Tuning a nanobody against a PIN domain protein

The target is a PIN domain-containing protein from Burkholderiales.

Target sequence: MLAGSVDTNVLVRLVAQDDPLQAQAVDRLFARHAKKSEMLLVPVTVVLELELALRSRLNQSKAQVLETLEALLSVVELSFESEDAVEQALMDYAEGGADFGEYLHLALARKGRALPFYTFDRKATRATGAKAF

Starting nanobody, numbered sequentially along the chain: DVQLVESGGGLVQAGGSLRLSCAASGFTFSNYKMYWGRQAPGKGREWVSGISRSGGSGAYASSVKGRFTISRDNAKNTLYLQMNNLKPEDTALYYCAKVDNEDYTLTVYWGQGTQVTVSS

Predicted starting complex, target first:
Amino acid sequence: MLAGSVDTNVLVRLVAQDDPLQAQAVDRLFARHAKKSEMLLVPVTVVLELELALRSRLNQSKAQVLETLEALLSVVELSFESEDAVEQALMDYAEGGADFGEYLHLALARKGRALPFYTFDRKATRATGAKAF
Amino acid sequence: DVQLVESGGGLVQAGGSLRLSCAASGFTFSNYKMYWGRQAPGKGREWVSGISRSGGSGAYASSVKGRFTISRDNAKNTLYLQMNNLKPEDTALYYCAKVDNEDYTLTVYWGQGTQVTVSS
Repeated sequence: MLAGSVDTNVLVRLVAQDDPLQAQAVDRLFARHAKKSEMLLVPVTVVLELELALRSRLNQSKAQVLETLEALLSVVELSFESEDAVEQALMDYAEGGADFGEYLHLALARKGRALPFYTFDRKATRATGAKAF
Repeated sequence: DVQLVESGGGLVQAGGSLRLSCAASGFTFSNYKMYWGRQAPGKGREWVSGISRSGGSGAYASSVKGRFTISRDNAKNTLYLQMNNLKPEDTALYYCAKVDNEDYTLTVYWGQGTQVTVSS
């Protein structure tokens, strides 16, 4: 059922639609796999890289990043590695002031039963399980 | 044991509407994304729609976008598909699905399906 995986730039093309030929190729790829009830893996490292790309390359605000990542989590062709952790990180990011990456690291640490998550990011320490030292 | 039981299918004329339901049991429904798939006669099974755990975000295959609406009621452990403006090409056996992705192993749990037949 996992028919492959996608890199960050595939997702950037899907979101930005800024290269019509590549965007069309991505749409065809996704449609082909949907017709076979197949899914493509989004590795958790790609999620982290994508957030940076949305913010730095596409100049998305925090609200836009949240909206984009939430929309991608619902794409029928995509299966996210550690999806529960990714969703938790988005919830924490929506409520907190630290970078998304901190909340993703924290969510993965919680999933792995490796709390506390030690950090120098004082904003992140407001989230349960993150600790200053 | 995961159990998914679809209902609400039937015969309907083109342009009509149907609402499918899927009763889920054997797992904590609210913890999982849920999906609809379908299989037309002589064709493979395809994804139709998916919905986030909370029900806040739904996604759709291009062929049904704008006509179908996925929803869920986590208190009732039930998944829904509202199908509007039905076309003969929507004729298929419709399946509810739960998808697990654990350690890069994808497991799909399918229901038995409910038949939708759209006449011209």

All structures and outcomes here are predictions from a model, and none has been checked by experiment.

Round 1 makes two substitutions in the nanobody, S57->V in CDR2 and L106->Y in CDR3, and predicted affinity stays about the same. V57 trades a backbone hydrogen bond with target S74 for contact with L73. Y106 still lies against target M1 and L2, and gains a hydrogen bond to the M1 backbone while losing M39. These exchanges may simply cancel. The starting design remains the reference, the best design so far, on which the next round builds.

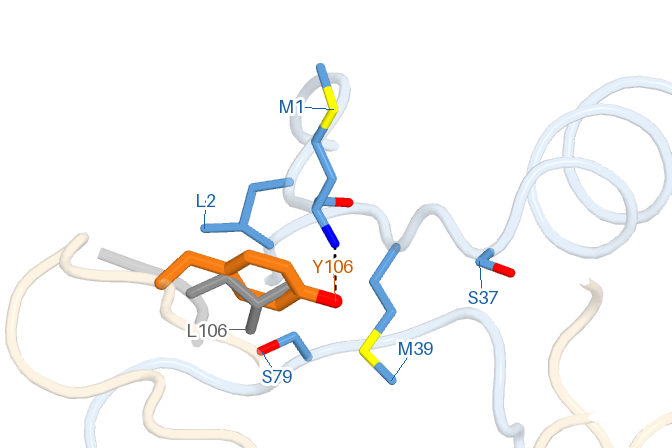
L106->Y near target M1, L2, S37, M39 and S79, with the old side chain gray, the new one orange and target residues blue. These views use one predicted model apiece and draw its polar contacts as dashes; only those that persist from model to model count as bonds in the text.

Round 2 tries K33->Y in CDR1 with S57->H, and scores far below the reference. K33 had made a salt bridge with target E83 and a hydrogen bond to the backbone of L73. The variant cannot be placed reliably on the target, so its contacts are unknown. A bulky, neutral ring may be a poor replacement for lysine's charged tip, though the two substitutions cannot be separated here.

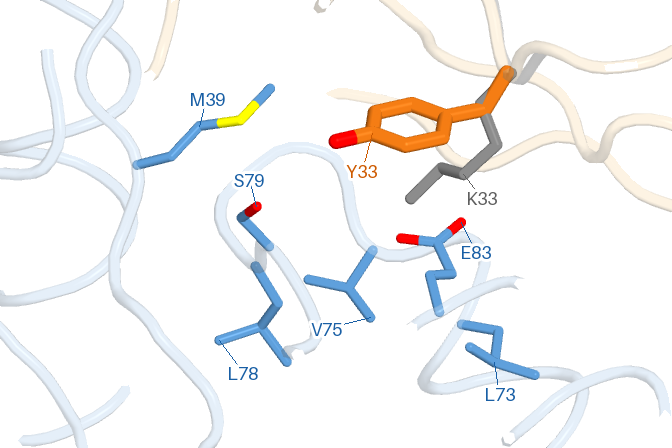
K33->Y, laid onto the earlier design's pose, with target M39, L73, V75, L78, S79 and E83.

In round 3, S52->R in CDR2 brings a predicted gain. The serine only grazed target S74, whereas arginine stretches along the helical residues E70, L73 and S74 and forms a salt bridge with E87. Its length and positive charge appear well suited to this acidic patch. Other binder residues adjust: R53 gives up its own salt bridge to target E87, and K33 exchanges its bridge to E83 for contact with S74 and a hydrogen bond to the V75 backbone. This design becomes the reference.

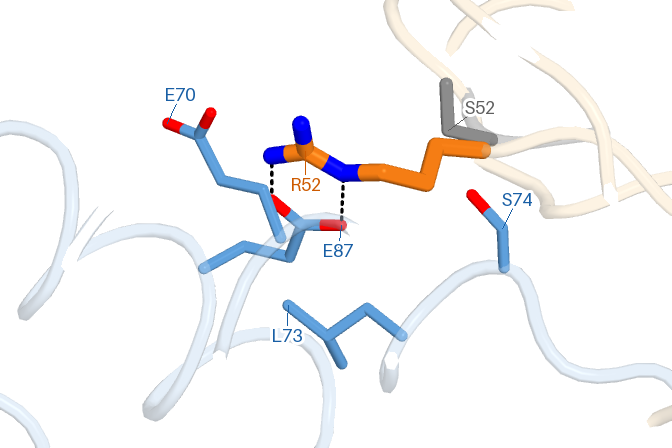
S52->R beside target E70, L73, S74 and E87.

Round 4 pairs K33->Y with N101->Y in CDR3, and predicted affinity falls sharply. In the reference, K33 hydrogen bonds to the backbone of target L73 and V75, and N101 to target S79. No dependable binding arrangement emerges for the variant. Both designs carrying Y33 have now fared badly, which casts suspicion on that tyrosine, although each had a second change.

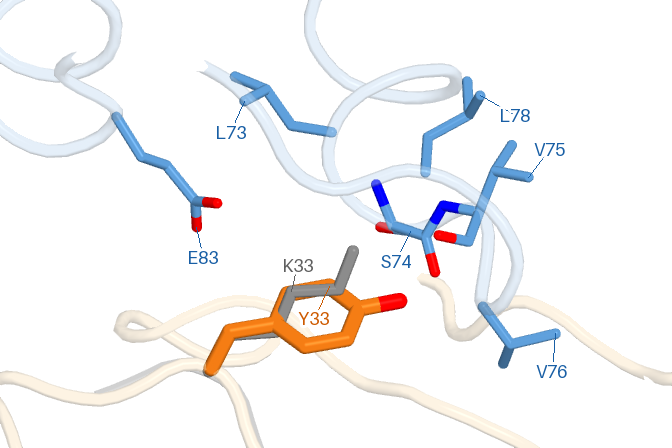
K33->Y, overlaid on the earlier design's pose, among target L73, S74, V75, V76, L78 and E83.

Round 5 tests S57->A alone and scores level with the reference, so it is not kept. The backbone hydrogen bond to target S74 fades to a glancing contact. As in round 1, losing that bond seems to cost little.

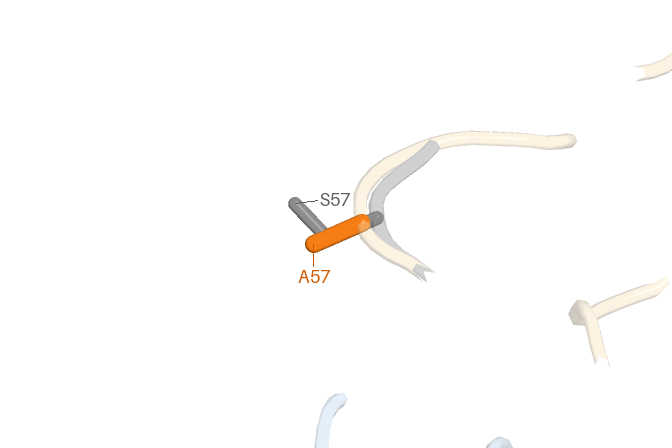
S57->A, with no target residue near enough to be drawn.

With S54->R in CDR2 and T105->V in CDR3, the round 6 design is expected to be a stronger binder. Neither original residue had a lasting contact with the target. R54 now rests against target M91, plausibly using the hydrocarbon stretch of its long side chain, while V105 still has no steady partner. Nearby, binder R53 gains contact with target D84, and R52 no longer sits as closely against S74. The M91 contact is the most visible explanation, but an indirect effect of valine on the CDR3 loop cannot be excluded. Both substitutions enter the reference.

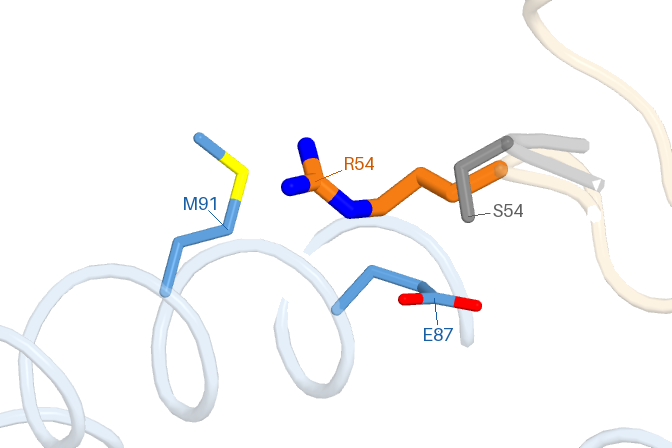
S54->R next to target E87 and M91.

Round 7 combines S57->H with L106->I, and predicted affinity rises. Position 57, which had by now lost steady contact, regains its backbone hydrogen bond to target S74. I106 keeps a hydrophobic surface against target M1 and L2 but lets go of M39. These contacts do not clearly explain the gain, especially as the S74 bond seemed dispensable earlier. Both changes are carried into the new reference. Since H57 is tolerated here, Y33 looks the likelier cause of the loss in round 2.

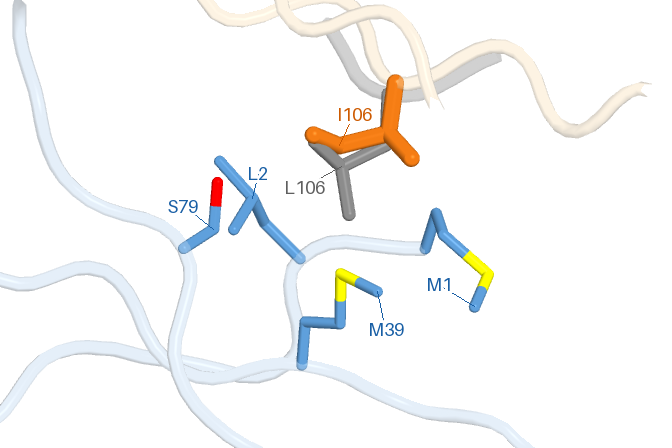
L106->I with target M1, L2, M39 and S79.

Round 8 introduces R52->N and G58->S, both in CDR2, for a large predicted loss. The short, neutral asparagine only brushes target E70 and S74, and the salt bridge from position 52 to E87 disappears. Position 58 hardly meets the target before or after. Binder K33 and R53 return to their old salt bridges with target E83 and E87, and K33 loses its bond to the V75 backbone. Much of round 3 is thus undone, which suggests that the missing arginine is the main problem.

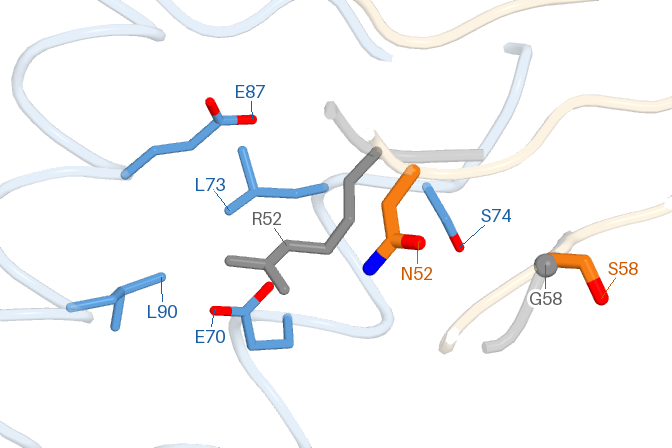
R52->N and G58->S near target E70, L73, S74, E87 and L90.

Round 9, with R52->H and R53->K, scores far below the reference. H52 keeps contact with target L73 and the backbone bond to S74, but misses E70 and offers E87 a hydrogen bond in place of a salt bridge. K53 does form a salt bridge with E87, while losing contact with D84, and binder K33 again shifts toward target E83. Pairing E87 with a charge from the neighboring position is apparently not enough.

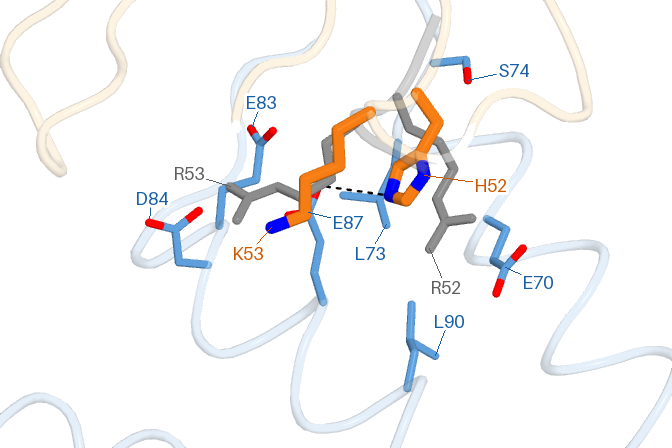
R52->H and R53->K among target E70, L73, S74, E83, D84, E87 and L90.

In round 10, R52->S and I106->P send predicted affinity steeply down. Serine makes only a faint contact with target S74, as it did at the start, and binder K33 loses its bonds to the backbone of target V75 and L78. Salt bridges gained by K33 and R53 do not compensate. P106 still meets target M1 and L2, so the contacts implicate position 52, although proline could also strain CDR3.

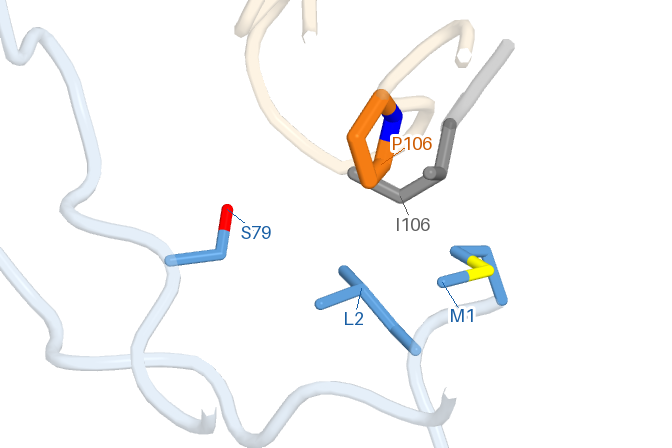
I106->P beside target M1, L2 and S79.

Round 11 makes I51->N and R52->K in CDR2, giving what is expected to be a much weaker binder. The model finds no convincing placement for it. Lysine retains the positive charge, but is shorter than arginine and lacks its broad hydrogen-bonding head. I51 scarcely reached target S74, yet this position usually faces into a nanobody's fold, where a polar asparagine could unsettle the loop. Either change might be responsible.

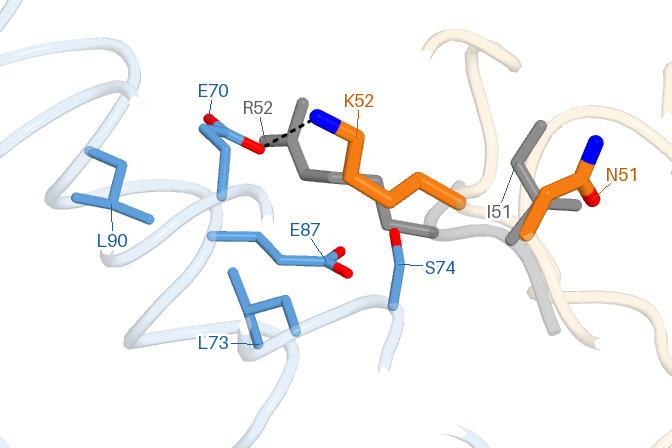
R52->K and I51->N with target E70, L73, S74, E87 and L90.

Round 12 tries I51->L, with no real change in predicted affinity. Leucine skims target S74 just as isoleucine did, and a new salt bridge between binder R53 and target D84 brings no evident benefit. The position seems to accept a similar hydrophobic residue, and the reference keeps I51.

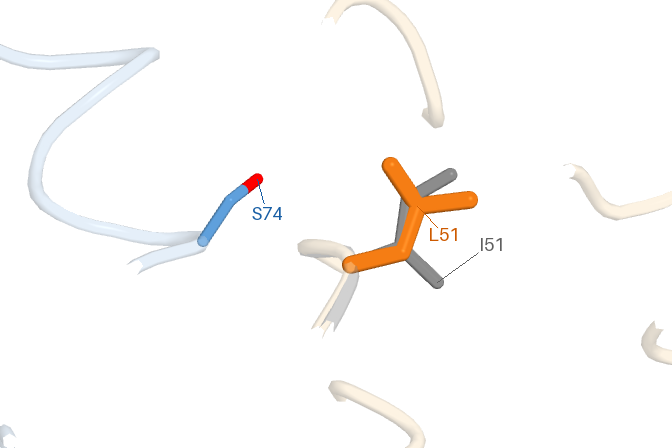
I51->L near target S74.

Round 13 takes R52->T together with R53->W, and the predicted loss is large. Threonine touches target L73 and S74 but reaches neither E70 nor E87. Tryptophan lies across target E87 and M91 and hydrogen bonds to E87, giving up D84, while binder K33 once more trades the V75 backbone for E83. Even a large aromatic side chain with contacts of its own does not seem to make up for the two arginines.

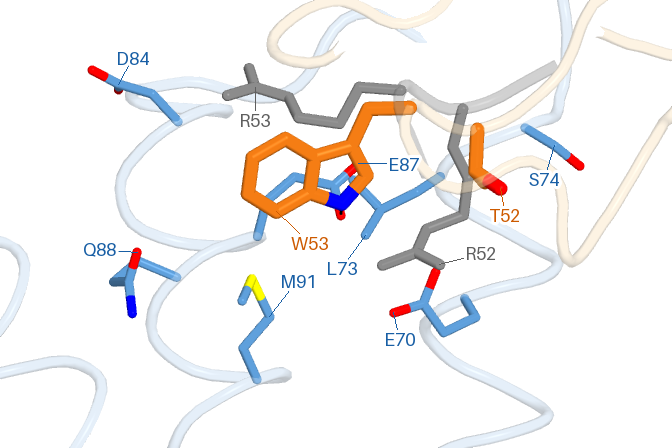
R52->T and R53->W among target E70, L73, S74, D84, E87, Q88 and M91.

In round 14, the single substitution Y35->W in CDR1 scores far below the reference. Y35 had nestled against the hydrophobic target residues M39 and V76, which binder W47 also touches. With tryptophan there, the modelled complex is too uncertain to read. The loss belongs to this one change, and a reasonable inference is that the larger ring system crowds a snug site.

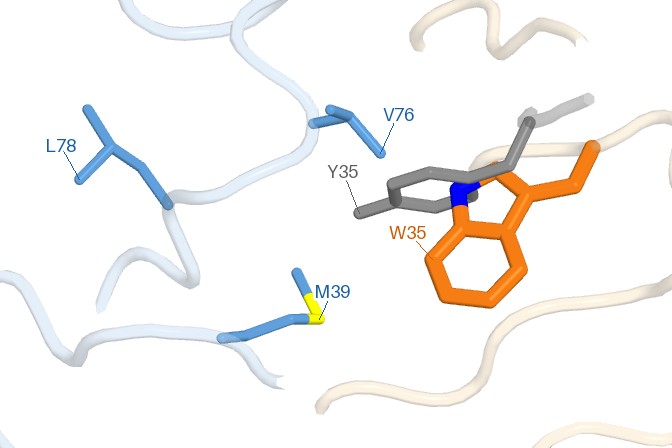
Y35->W beside target M39, V76 and L78.

Round 15 couples R52->S with I106->Q, and predicted affinity falls a long way. This time S52 hydrogen bonds to target E70 and keeps the backbone bond to S74, but it loses L73 and E87. The polar Q106 leaves target M1 and L2 for M39. Binder K33, R53 and R54 all gain salt bridges, so added charge pairs again appear unable to replace a close fit. Both substitutions may contribute.

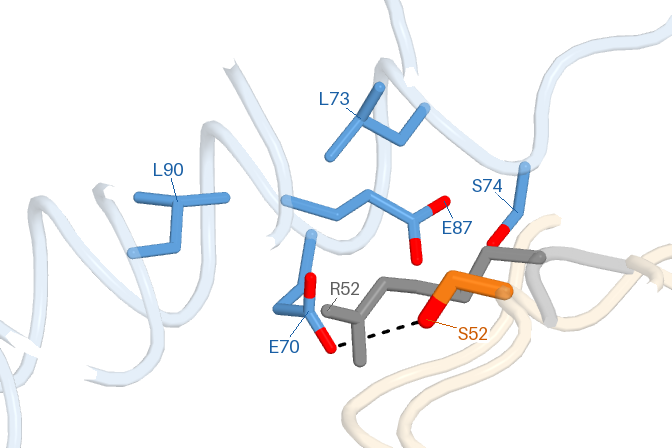
R52->S with target E70, L73, S74, E87 and L90.

Round 16 applies K33->G and R53->N, and a heavy predicted loss follows. Glycine removes the side chain that bonded to the backbone of target L73, V75 and L78, and asparagine shortens the one that lay against D84 and E87. The variant has no trustworthy pose to inspect. Taking two positive charges away from an acidic surface is a plausible cause, but their shares are unknown.

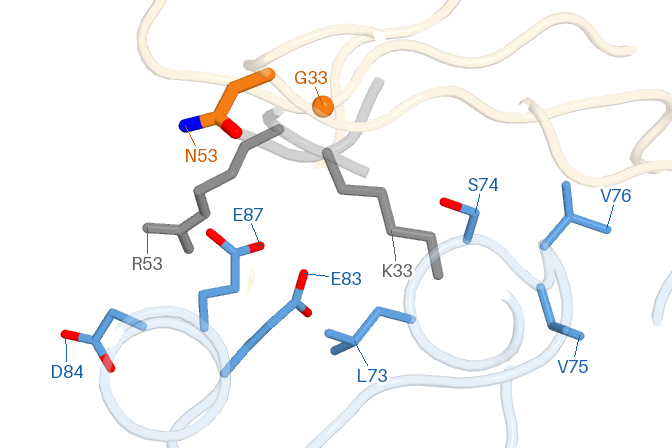
K33->G and R53->N near target L73, S74, V75, V76, E83, D84 and E87.

Round 17 makes R52->H and, in CDR3, Y104->H, and the result is expected to be a far weaker binder. As in round 9, H52 loses target E70 and replaces the E87 salt bridge with a hydrogen bond, as suits a shorter and mostly neutral side chain. H104 stays against target L41 and E81 but lacks tyrosine's hydrogen bond to E81. Each substitution gives up a polar interaction with a glutamate, and either could matter.

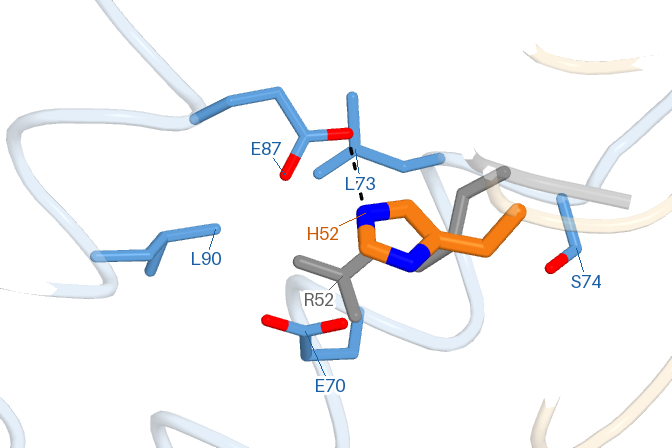
R52->H beside target E70, L73, S74, E87 and L90.

The best design overall is the reference set in round 7, carrying S52->R, S54->R, S57->H, T105->V and L106->I. It scores far above the starting nanobody, and its interface is predicted with confidence.

Final sequence: DVQLVESGGGLVQAGGSLRLSCAASGFTFSNYKMYWGRQAPGKGREWVSGIRRRGGHGAYASSVKGRFTISRDNAKNTLYLQMNNLKPEDTALYYCAKVDNEDYVITVYWGQGTQVTVSS

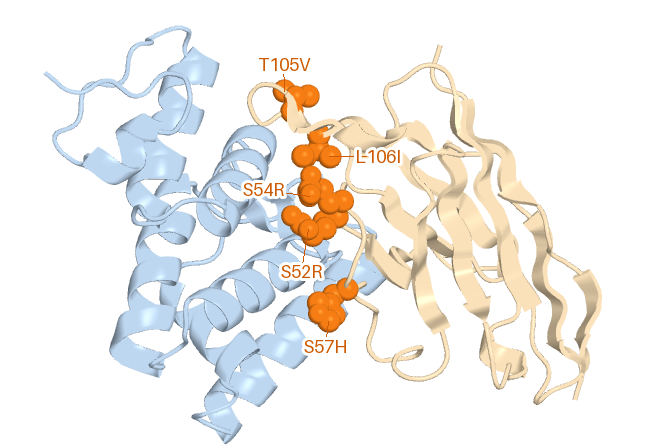
The whole final complex, with the target pale blue, the binder pale orange and side chains that differ from the start as orange spheres.

The predictions favor a binder that meets this target's acidic helices with long, positive side chains. The clearest case is arginine at 52, which spans target E70 and L73 and pairs with E87. It helps when introduced alone, and every design that replaces it does far worse, though always with a second substitution present. Arginines at 53 and 54 extend the contact over target D84, E87 and M91, while lysine at 33 bonds to the backbone of L73, V75 and L78.

Elsewhere the predictions favor well-fitted hydrophobic and aromatic residues: tyrosine at 35 against target M39 and V76, tyrosine at 104 against L41 and E81, and a nonpolar residue such as isoleucine at 106 against M1 and L2. Binder N101 bonds to target S79, and framework residues R45, E46 and W47, which were never varied, hold the target stretch from A34 to M39. Position 57 is fairly forgiving, and 51 accepts leucine. The changes to avoid are replacing R52 or K33, enlarging Y35 to tryptophan, and giving up close contacts for extra salt bridges.